# Designing a nanobody against a bacterial four helix bundle protein

The target, a bacterial four helix bundle protein: MKCENLDVWKRGCQLSVLVYKYFANCKDYSFKDQITRASLSIPSNIAEGLEKESDKEKARYIEHAQGSAAELHTQTLIGAQIGYIDQQTAEQWKDETTQLAKMLNTLKKHMKQ

The starting nanobody, numbered sequentially along its chain: QVQLVESGGGLVQAGGSLRLSCAASRRADIIFNMAWFRQAPGKEREFVAKIDLLFDDTTYGDSVKGRFTISRDNAEYLVYLQMDSLKPEDTAVYYCAAAVFGFGAIGPSEYDYWGQGTQVTVSS

Structure prediction before any mutation:
Amino acid sequence: MKCENLDVWKRGCQLSVLVYKYFANCKDYSFKDQITRASLSIPSNIAEGLEKESDKEKARYIEHAQGSAAELHTQTLIGAQIGYIDQQTAEQWKDETTQLAKMLNTLKKHMKQ
Amino acid sequence: QVQLVESGGGLVQAGGSLRLSCAASRRADIIFNMAWFRQAPGKEREFVAKIDLLFDDTTYGDSVKGRFTISRDNAEYLVYLQMDSLKPEDTAVYYCAAAVFGFGAIGPSEYDYWGQGTQVTVSS
């Protein structure tokens, strides 16, 4: 798959695995479902976007991945405030979602060349 | 937190081989990125090799590519650096480092956990 050569996809996968593991025993099923889904959508949209034929369609899917990174970033901040995510983990995920958003923006610019 | 302990350093003749080990402790299951760095006297810390523990992807510094191999043992939370065809310029303190994230990063600032280092000396 084309995405398997991209560091941004690999990092998105790593983050999604961590989020799923972190919330494995969480009993707030609504919060768990939303945050795990947001985390999974980042690498999923990258993978799907790279299989599109046109650069315009590729860029649209990268924008969806950026949106999911922002969603996960927001849920991480909220999760920390309500006591579901410890402060160290929240700082790590906040920083990672920020880095993923930067990498996705760079990737999108390459598609608009 | 995560604790890293290197072993396997020592004195070896040029052309020889040595294998370094890094044992990761508690919470090793959340670590996806492990690396080796080295530092010779009077020089900055140099990237040697890294491995991604989710995909088993490896990356090597240009000066060691083809001579060094990074690998792991999942059952023991161990990462290895096999060093072959050693040269005197490989003489350094070798450090094990780990990060939760950092795929693609070769800078030491990307790594949150560091071992104490192990000396490797390659004689002419």
């Amino acid at each position: 798959m084309k995405c398997e050569n991209l560091d941004v996809w690999k990092r998105g996968c790593q983050l999604s695995v961590l989020v799923y593991k972190y919330f494995a025993n969480c009993k707030d099923y609504s919060f768990k479902d939303q945050i795990t889904r947001a985390s999974l959508s980042i690498p999923s949209n990258i993978a799907e976007g790279l299989e599109k034929e046109s650069d315009k369609e590729k860029a649209r899917y990268i924008e969806h991945a950026q949106g999911s990174a922002a969603e996960l970033h927001t849920q991480t901040l909220i999760g920390a405030q309500i006591g579901y995510i410890d402060q160290q983990t929240a700082e790590q995920w906040k920083d990672e979602t920020t880095q993923l958003a930067k990498m996705l923006n760079t990737l999108k610019k390459h598609m608009k060349q | 937190q995560v604790q890293l302990v290197e072993s396997g350093g020592g004195l070896v003749q040029a052309g020889g081989s040595l294998r370094l080990s890094c044992a990761a402790s508690r919470r090793a299951d959340i670590i996806f990125n492990m690396a080796w760095f080295r530092q010779a006297p009077g020089k900055e810390r140099e990237f040697v090799a890294k491995i991604d523990l989710l995909f088993d992807d490896t990356t090597y510094g240009d000066s060691v590519k083809g001579r060094f191999t990074i690998s792991r043992d999942n059952a023991e939370y161990l990462v290895y650096l096999q060093m072959d065809s050693l040269k005197p310029e490989d003489t350094a303190v070798y450090y094990c480092a780990a990060a939760v994230f950092g795929f693609g990063a070769i800078g030491p600032s990307e790594y949150d956990y560091w071992g104490q280092g192990t000396q490797v000396t390659v004689s002419s």

All structures and outcomes here are computed predictions, and none comes from a laboratory measurement.

## Design 1

Q: What does F32S+F101N do to the starting binder, our first baseline?

A: It is expected to reduce affinity. In the baseline, binder F32 in CDR1 lies against target Q14, V17 and L18, while F101 in CDR3 meets target Q14, L15, L18, Q92, W93 and E96. With small polar residues replacing both rings, no reliable pose emerges, plausibly because too much nonpolar surface is lost.

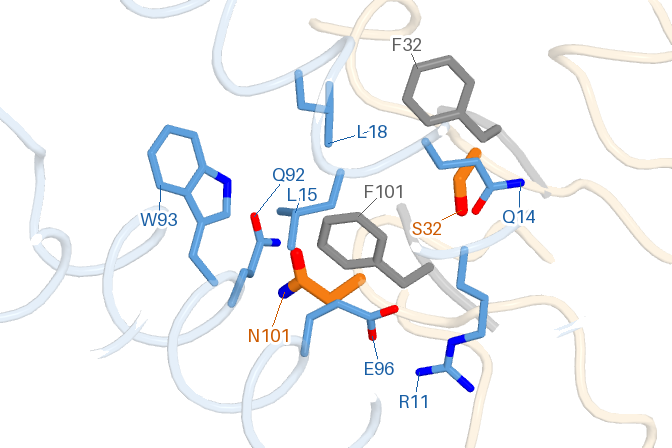
F32S+F101N on the baseline pose near target Q14, L18 and W93, with old side chains gray, new ones orange and target residues blue. Dashes in these pictures mark polar contacts in a single prediction; the text goes by what most predictions agree on, which may be fewer bonds.

## Design 2

Q: How does the starting binder respond to F32E+D52T?

A: The modelled interaction gets weaker, and the binder's placement becomes uncertain. F32E puts a charge where a ring covered target V17 and L18, and D52T removes the CDR2 carboxylate that hydrogen bonds to target Q14. Either could be costly, and neither is kept.

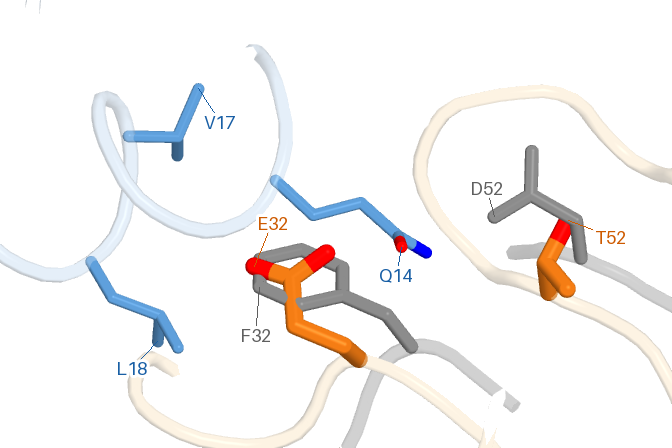
F32E+D52T beside target Q14, V17 and L18.

## Design 3

Q: What about I30Q+V100P?

A: This pair is expected to enhance affinity and becomes the baseline. Both original residues rest on target L18. Now Q30 in CDR1 only grazes target L18 and Y22, while P100 in CDR3 sits against target Q92, which also gains a hydrogen bond from binder Y113. Proline may steady the loop in a useful shape, but its effect cannot be separated from that of I30Q.

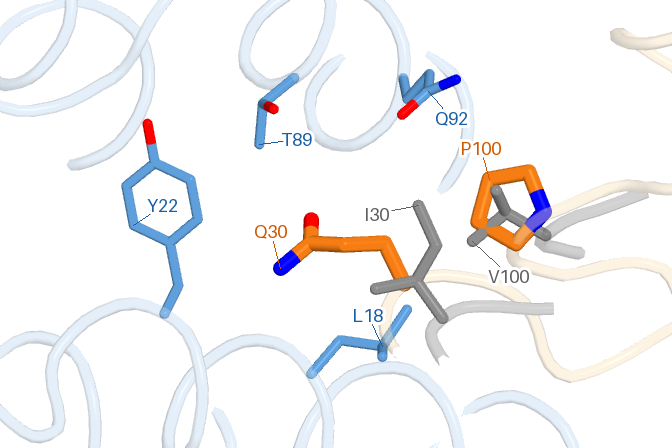
I30Q+V100P with target L18, Y22, T89 and Q92.

## Design 4

Q: What happens on adding F32N+N33F+F101L+F103S?

A: The modelled interaction gets stronger, and all four changes are carried forward. Binder N32 gives up target V17, stays against Q14 and L18, and adds a hydrogen bond to the Q14 backbone. Binder position 33, previously without a steady partner, now lays a ring against target Q14.

In CDR3, L101 keeps target L15, L18, Q92 and E96 but releases Q14 and W93. S103 only brushes target R11, where F103 covered D7, K10 and R11. Elsewhere, binder D29, Q30 and L54 settle against target K21, Y22 and V17 respectively, and binder Y113 loses its hydrogen bond. A closer CDR1 fit may outweigh the lost CDR3 contacts, though no single change can claim the credit.

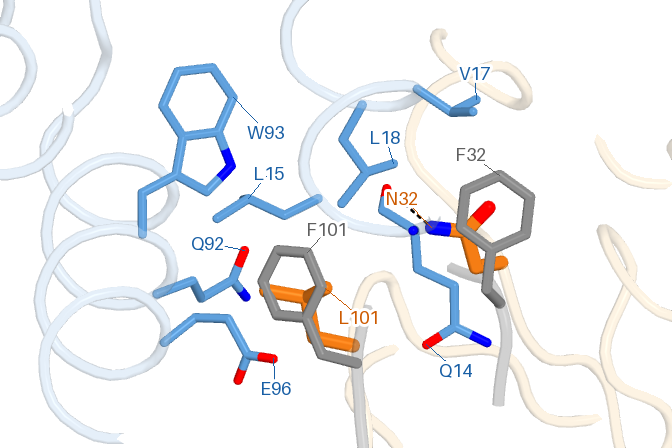
F32N+F101L among target Q14, L15, L18, Q92 and E96.

## Design 5

Q: How does Q30I+D52L compare with this baseline?

A: It is predicted to be very harmful, with no dependable pose. In the baseline, binder Q30 hydrogen bonds to the backbone of target L18 and leans on Y22, while binder D52 hydrogen bonds to target Q14. Hydrocarbon side chains can make neither bond. The starting binder accommodates I30, which casts more suspicion on D52L without isolating it.

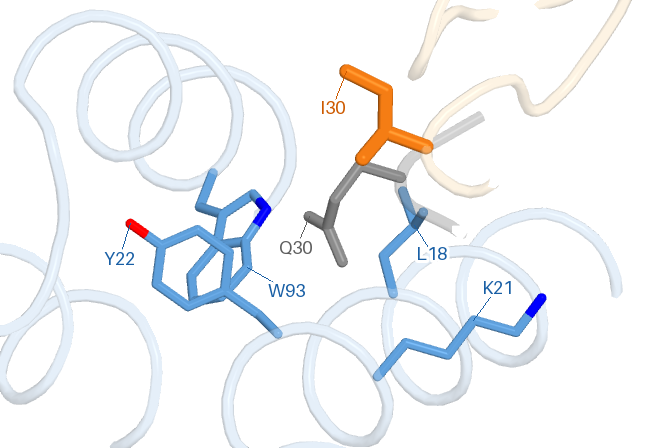
Q30I near target L18, K21, Y22 and W93.

## Design 6

Q: What comes of D29E+Q30M+F55E+P100M?

A: Expected affinity falls sharply, and the binder cannot be placed with confidence. Baseline D29 and Q30 engage target L18, K21 and Y22 between them, while P100 makes only light contact. F55E is a likely culprit, since it swaps a CDR2 ring spread over target W9, K10, C13 and Q14 for a charge that is costly to bury.

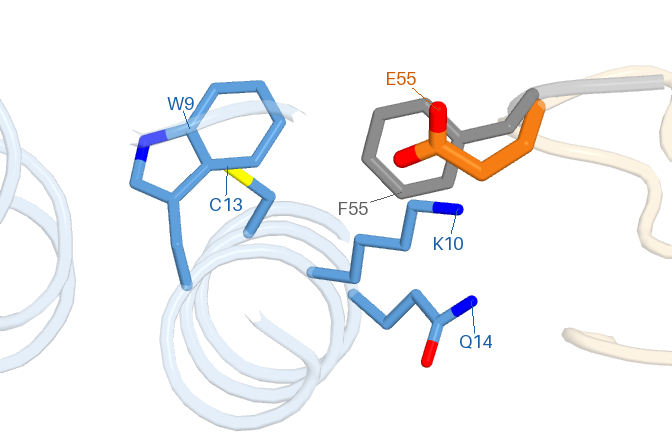
F55E on the baseline pose beside target W9, K10, C13 and Q14.

## Design 7

Q: Where does Q30T+F33N lead?

A: The modelled interaction gets much weaker. The shorter T30 only skims target L18, losing the backbone hydrogen bond and the Y22 contact. Binder N33 hydrogen bonds to target Q14 instead of covering it with a ring. Binder F55 also leaves target Q14, and binder R27 loses a salt bridge to target D86. New backbone hydrogen bonds from binder D29 and G102 apparently fail to compensate, perhaps because such bonds largely replace ones made with water.

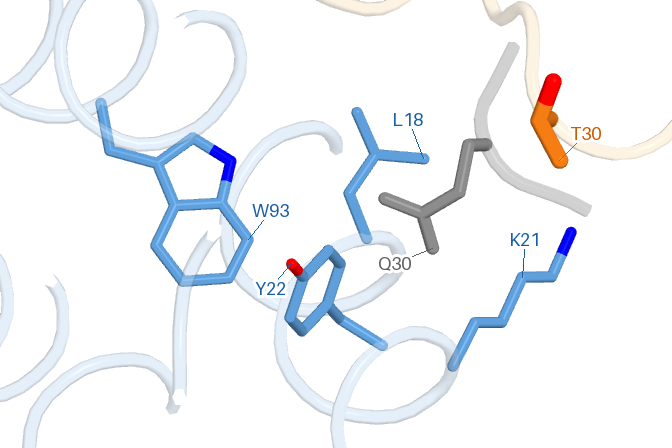
Q30T beside target L18, K21, Y22 and W93.

## Design 8

Q: What is the effect of Q30L+D112N?

A: It is predicted to be helpful, and both changes join the baseline. L30 trades glutamine's hydrogen bond for contact across target L18, K21 and Y22, whose nonpolar portions should suit leucine. Binder P100 closes onto target L18, although binder R27 loses its salt bridge and D29 and N32 lose some packing.

In CDR3, N112 stays at the fringe of target Q88 and Q92, as D112 did. The contacts point to leucine, but removing a charge may matter too.

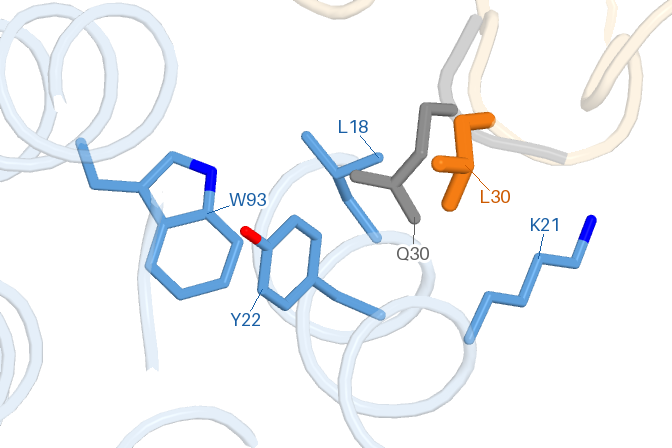
Q30L with target L18, K21, Y22 and W93.

## Design 9

Q: How does D29Y+L30Y+F55T+L101I fare?

A: It is expected to reduce affinity greatly, leaving no trustworthy pose. Two bulky rings arrive where binder D29 and L30 meet target K21, and threonine offers far less surface than F55 to the patch around target W9. Isoleucine also branches closer to the backbone than L101, which may alter the fit against target L15 and L18.

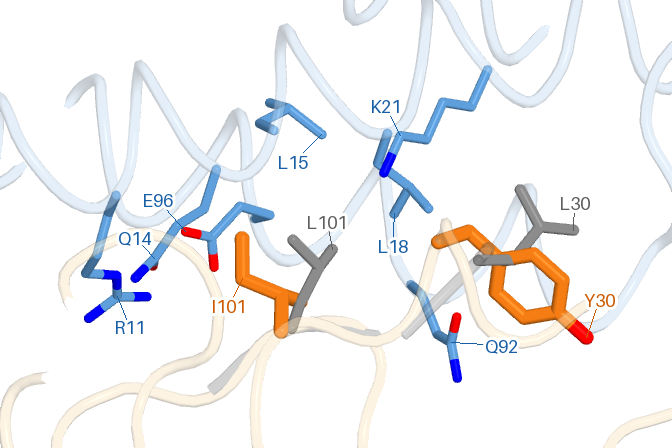
L30Y+L101I on the baseline pose near target L15, L18, K21 and Q92.

## Design 10

Q: And L30Y+P100L?

A: The modelled interaction becomes far weaker, with no well-defined arrangement of the partners. Baseline L30 and P100 both touch target L18, so enlarging both may crowd that spot. Losing proline could also loosen CDR3.

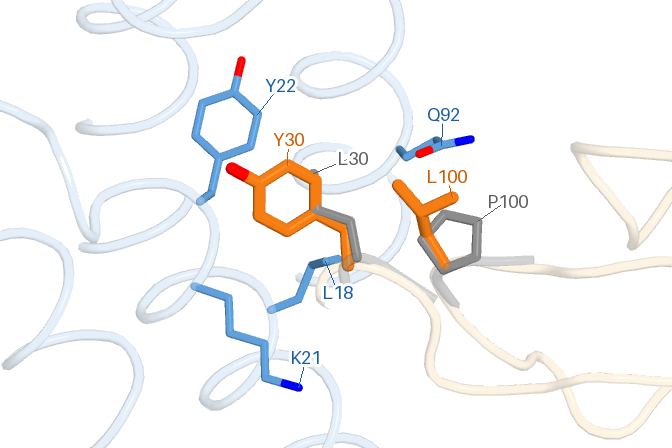
L30Y+P100L around target L18, K21, Y22 and Q92.

## Design 11

Q: What does D29E+P100V do?

A: The pair is predicted to be strongly harmful. The changed residues' own contacts do not explain this: E29 keeps the backbone hydrogen bond to target K21, and V100 still rests on target L18. The losses lie elsewhere, as binder L30 leaves target Y22 and binder N32 loses its bond to the target Q14 backbone. This suggests a shift in how the loops sit.

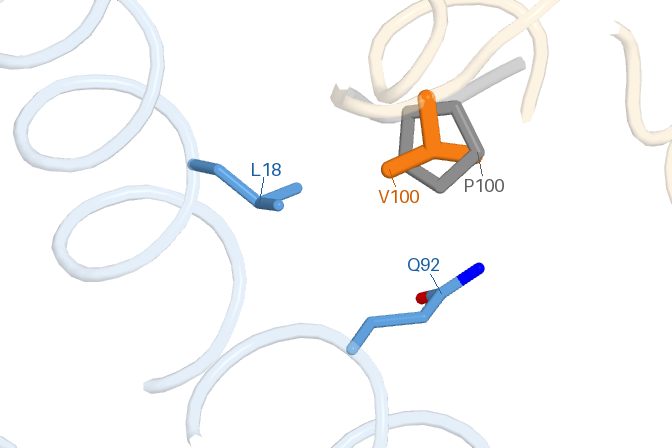
P100V next to target L18 and Q92.

## Design 12

Q: What follows from F55I+L101Y?

A: Predicted affinity drops steeply, and no convincing pose is found. Isoleucine lacks the flat face that binder F55 presents to target W9, K10, C13 and Q14. Tyrosine adds bulk and a hydroxyl where binder L101 meets target L15, L18, Q92 and E96. Phenylalanine fits there in the starting binder, so a ring alone is an incomplete explanation.

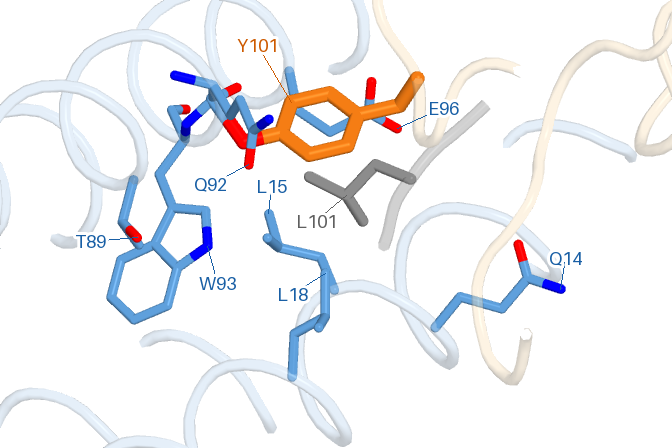
L101Y among target L15, L18, Q92, W93 and E96.

## Design 13

Q: How does the baseline take F55Y+D57E+L101N+G102S?

A: The modelled interaction gets much weaker, and the pose is unresolved. F55Y and D57E retain a ring and a charge near target K10. L101N, however, makes a nonpolar contact with target L15 and L18 polar, and G102S adds a side chain close to target R11. L101N is a reasonable suspect, though it is not tested alone.

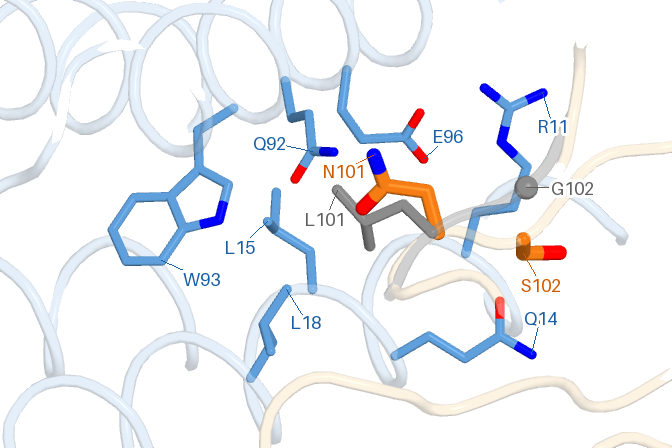
L101N+G102S on the baseline pose with target R11, L15, L18 and E96.

## Design 14

Q: What about L30F+P100L+L101H+S103I?

A: A large loss of affinity is expected, and the new contacts are too uncertain to read. Binder L30, P100 and L101 surround target L18, and all change shape at once, with histidine adding polarity. Binder S103 bonds to target R11 through its backbone, which isoleucine could do only if the loop accommodates its bulk.

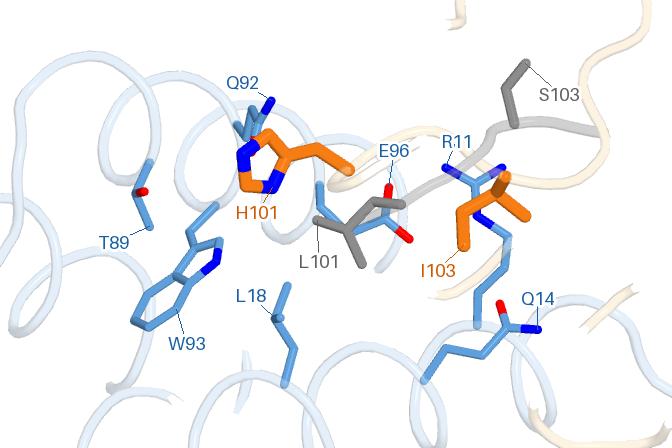
L101H+S103I on the baseline pose near target R11, L18, Q92 and E96.

## Design 15

Q: What results from D29N+N32G+L54F+P100G?

A: The set is predicted to be very harmful. Binder N29 still engages target K21, and F54 shifts from target C13 toward L18 while keeping Q14 and V17. However, G32 loses asparagine's hold on target Q14, G100 only grazes target L18 and Q92, and binder L30 slips off target L18 and K21. The two glycines probably leave gaps and make the loops more mobile.

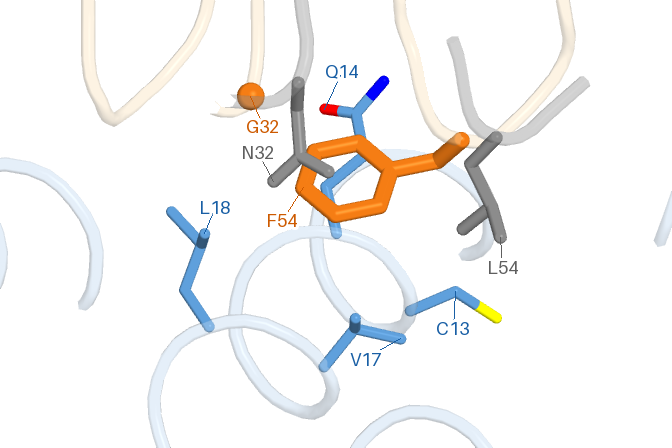
N32G+L54F beside target C13, Q14, V17 and L18.

## Design 16

Q: How does L54V+D57E compare?

A: It is predicted to be harmless but brings no clear gain, so the baseline stays. The smaller V54 keeps target Q14 and V17 while losing C13, and E57 preserves the salt bridge to target K10. Binder N32 loses some packing against target Q14. Both changes retain their side chain's chemistry, which may be why they are tolerated.

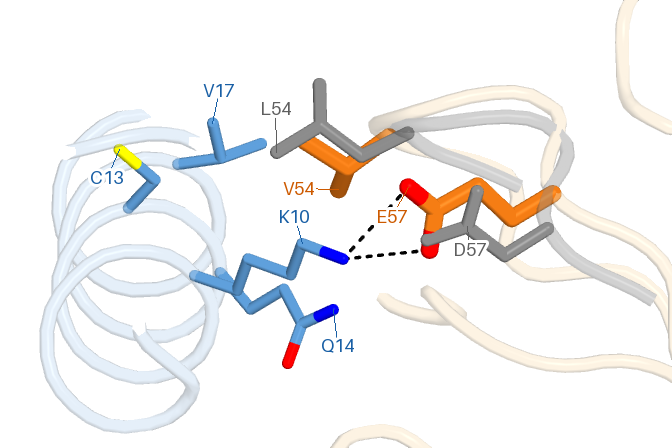
L54V+D57E with target K10, C13, Q14 and V17.

## Design 17

Q: What happens with L30Q+G107R+E110D+N112D?

A: It is expected to reduce affinity. Binder Q30 keeps target Y22 but loses L18 and K21, and binder P100 also leaves target L18. Binder D112 gains a hydrogen bond to target Q92, and binder N32 regains target L18. Positions 107 and 110 have no steady target contact before or after. Because this design reverses design 8, it supports the L30 and N112 pairing without separating the two.

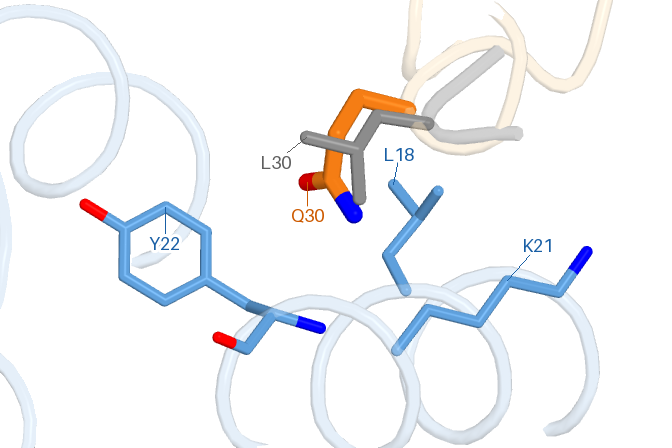
L30Q near target L18, K21 and Y22.

## Design 18

Q: What is the effect of L30W+F33Q+D57Y+G102T?

A: The modelled interaction gets far weaker, with no reliable placement. Tryptophan may be too large for leucine's seat on target L18, K21 and Y22. The other changes remove the ring against target Q14, eliminate the charge paired with target K10, and add bulk near target R11. Any of these could contribute.

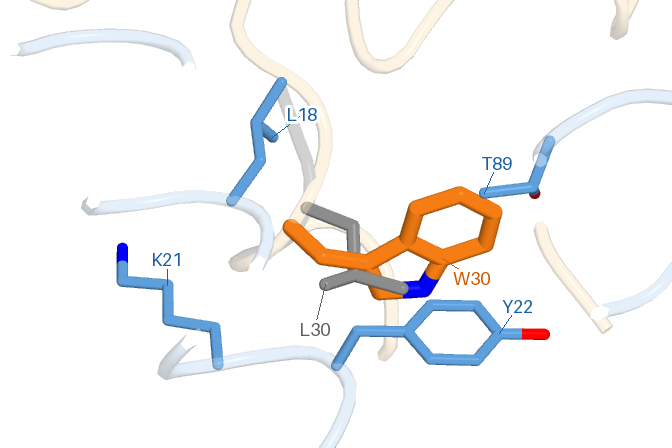
L30W beside target L18, K21, Y22 and T89.

## The best design

Design 8 is the best overall, carrying I30L+F32N+N33F+V100P+F101L+F103S+D112N relative to the start. Its predicted binding is far better than the starting binder's, with moderate confidence in the modelled interface.

Its sequence: QVQLVESGGGLVQAGGSLRLSCAASRRADLINFMAWFRQAPGKEREFVAKIDLLFDDTTYGDSVKGRFTISRDNAEYLVYLQMDSLKPEDTAVYYCAAAPLGSGAIGPSEYNYWGQGTQVTVSS

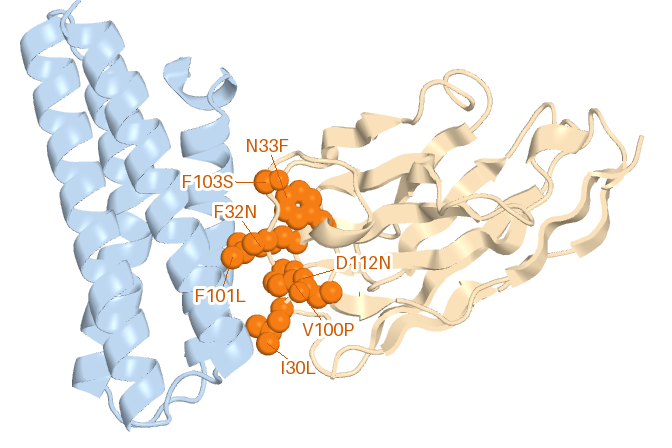
The final complex, with the target pale blue, the binder pale orange and side chains that differ from the start as orange spheres.

## What this target wants from a binder

The predictions favor medium-sized nonpolar side chains around target L18: leucine at binder positions 30 and 101, with proline at 100. Around target Q14, they favor a mix of hydrogen bonds from binder N32 and D52 and nonpolar cover from F33 and L54. Binder F55 supplies a ring for target W9, K10 and C13, and an acidic residue at 57 pairs with target K10. Valine at 54 and glutamate at 57 are tolerated together. At the edges, hydrogen bonds involving backbone atoms link binder R27 and D29 to target K21, and binder S103 to target R11.

The predictions disfavor designs with aromatic residues at binder position 30, polar residues at 101, or replacements for F33, D52, F55 or P100. Every design combines changes, so these preferences are inferences from combinations. Together they favor a close nonpolar fit around target L18 that leaves the hydrogen bonds to target Q14 intact.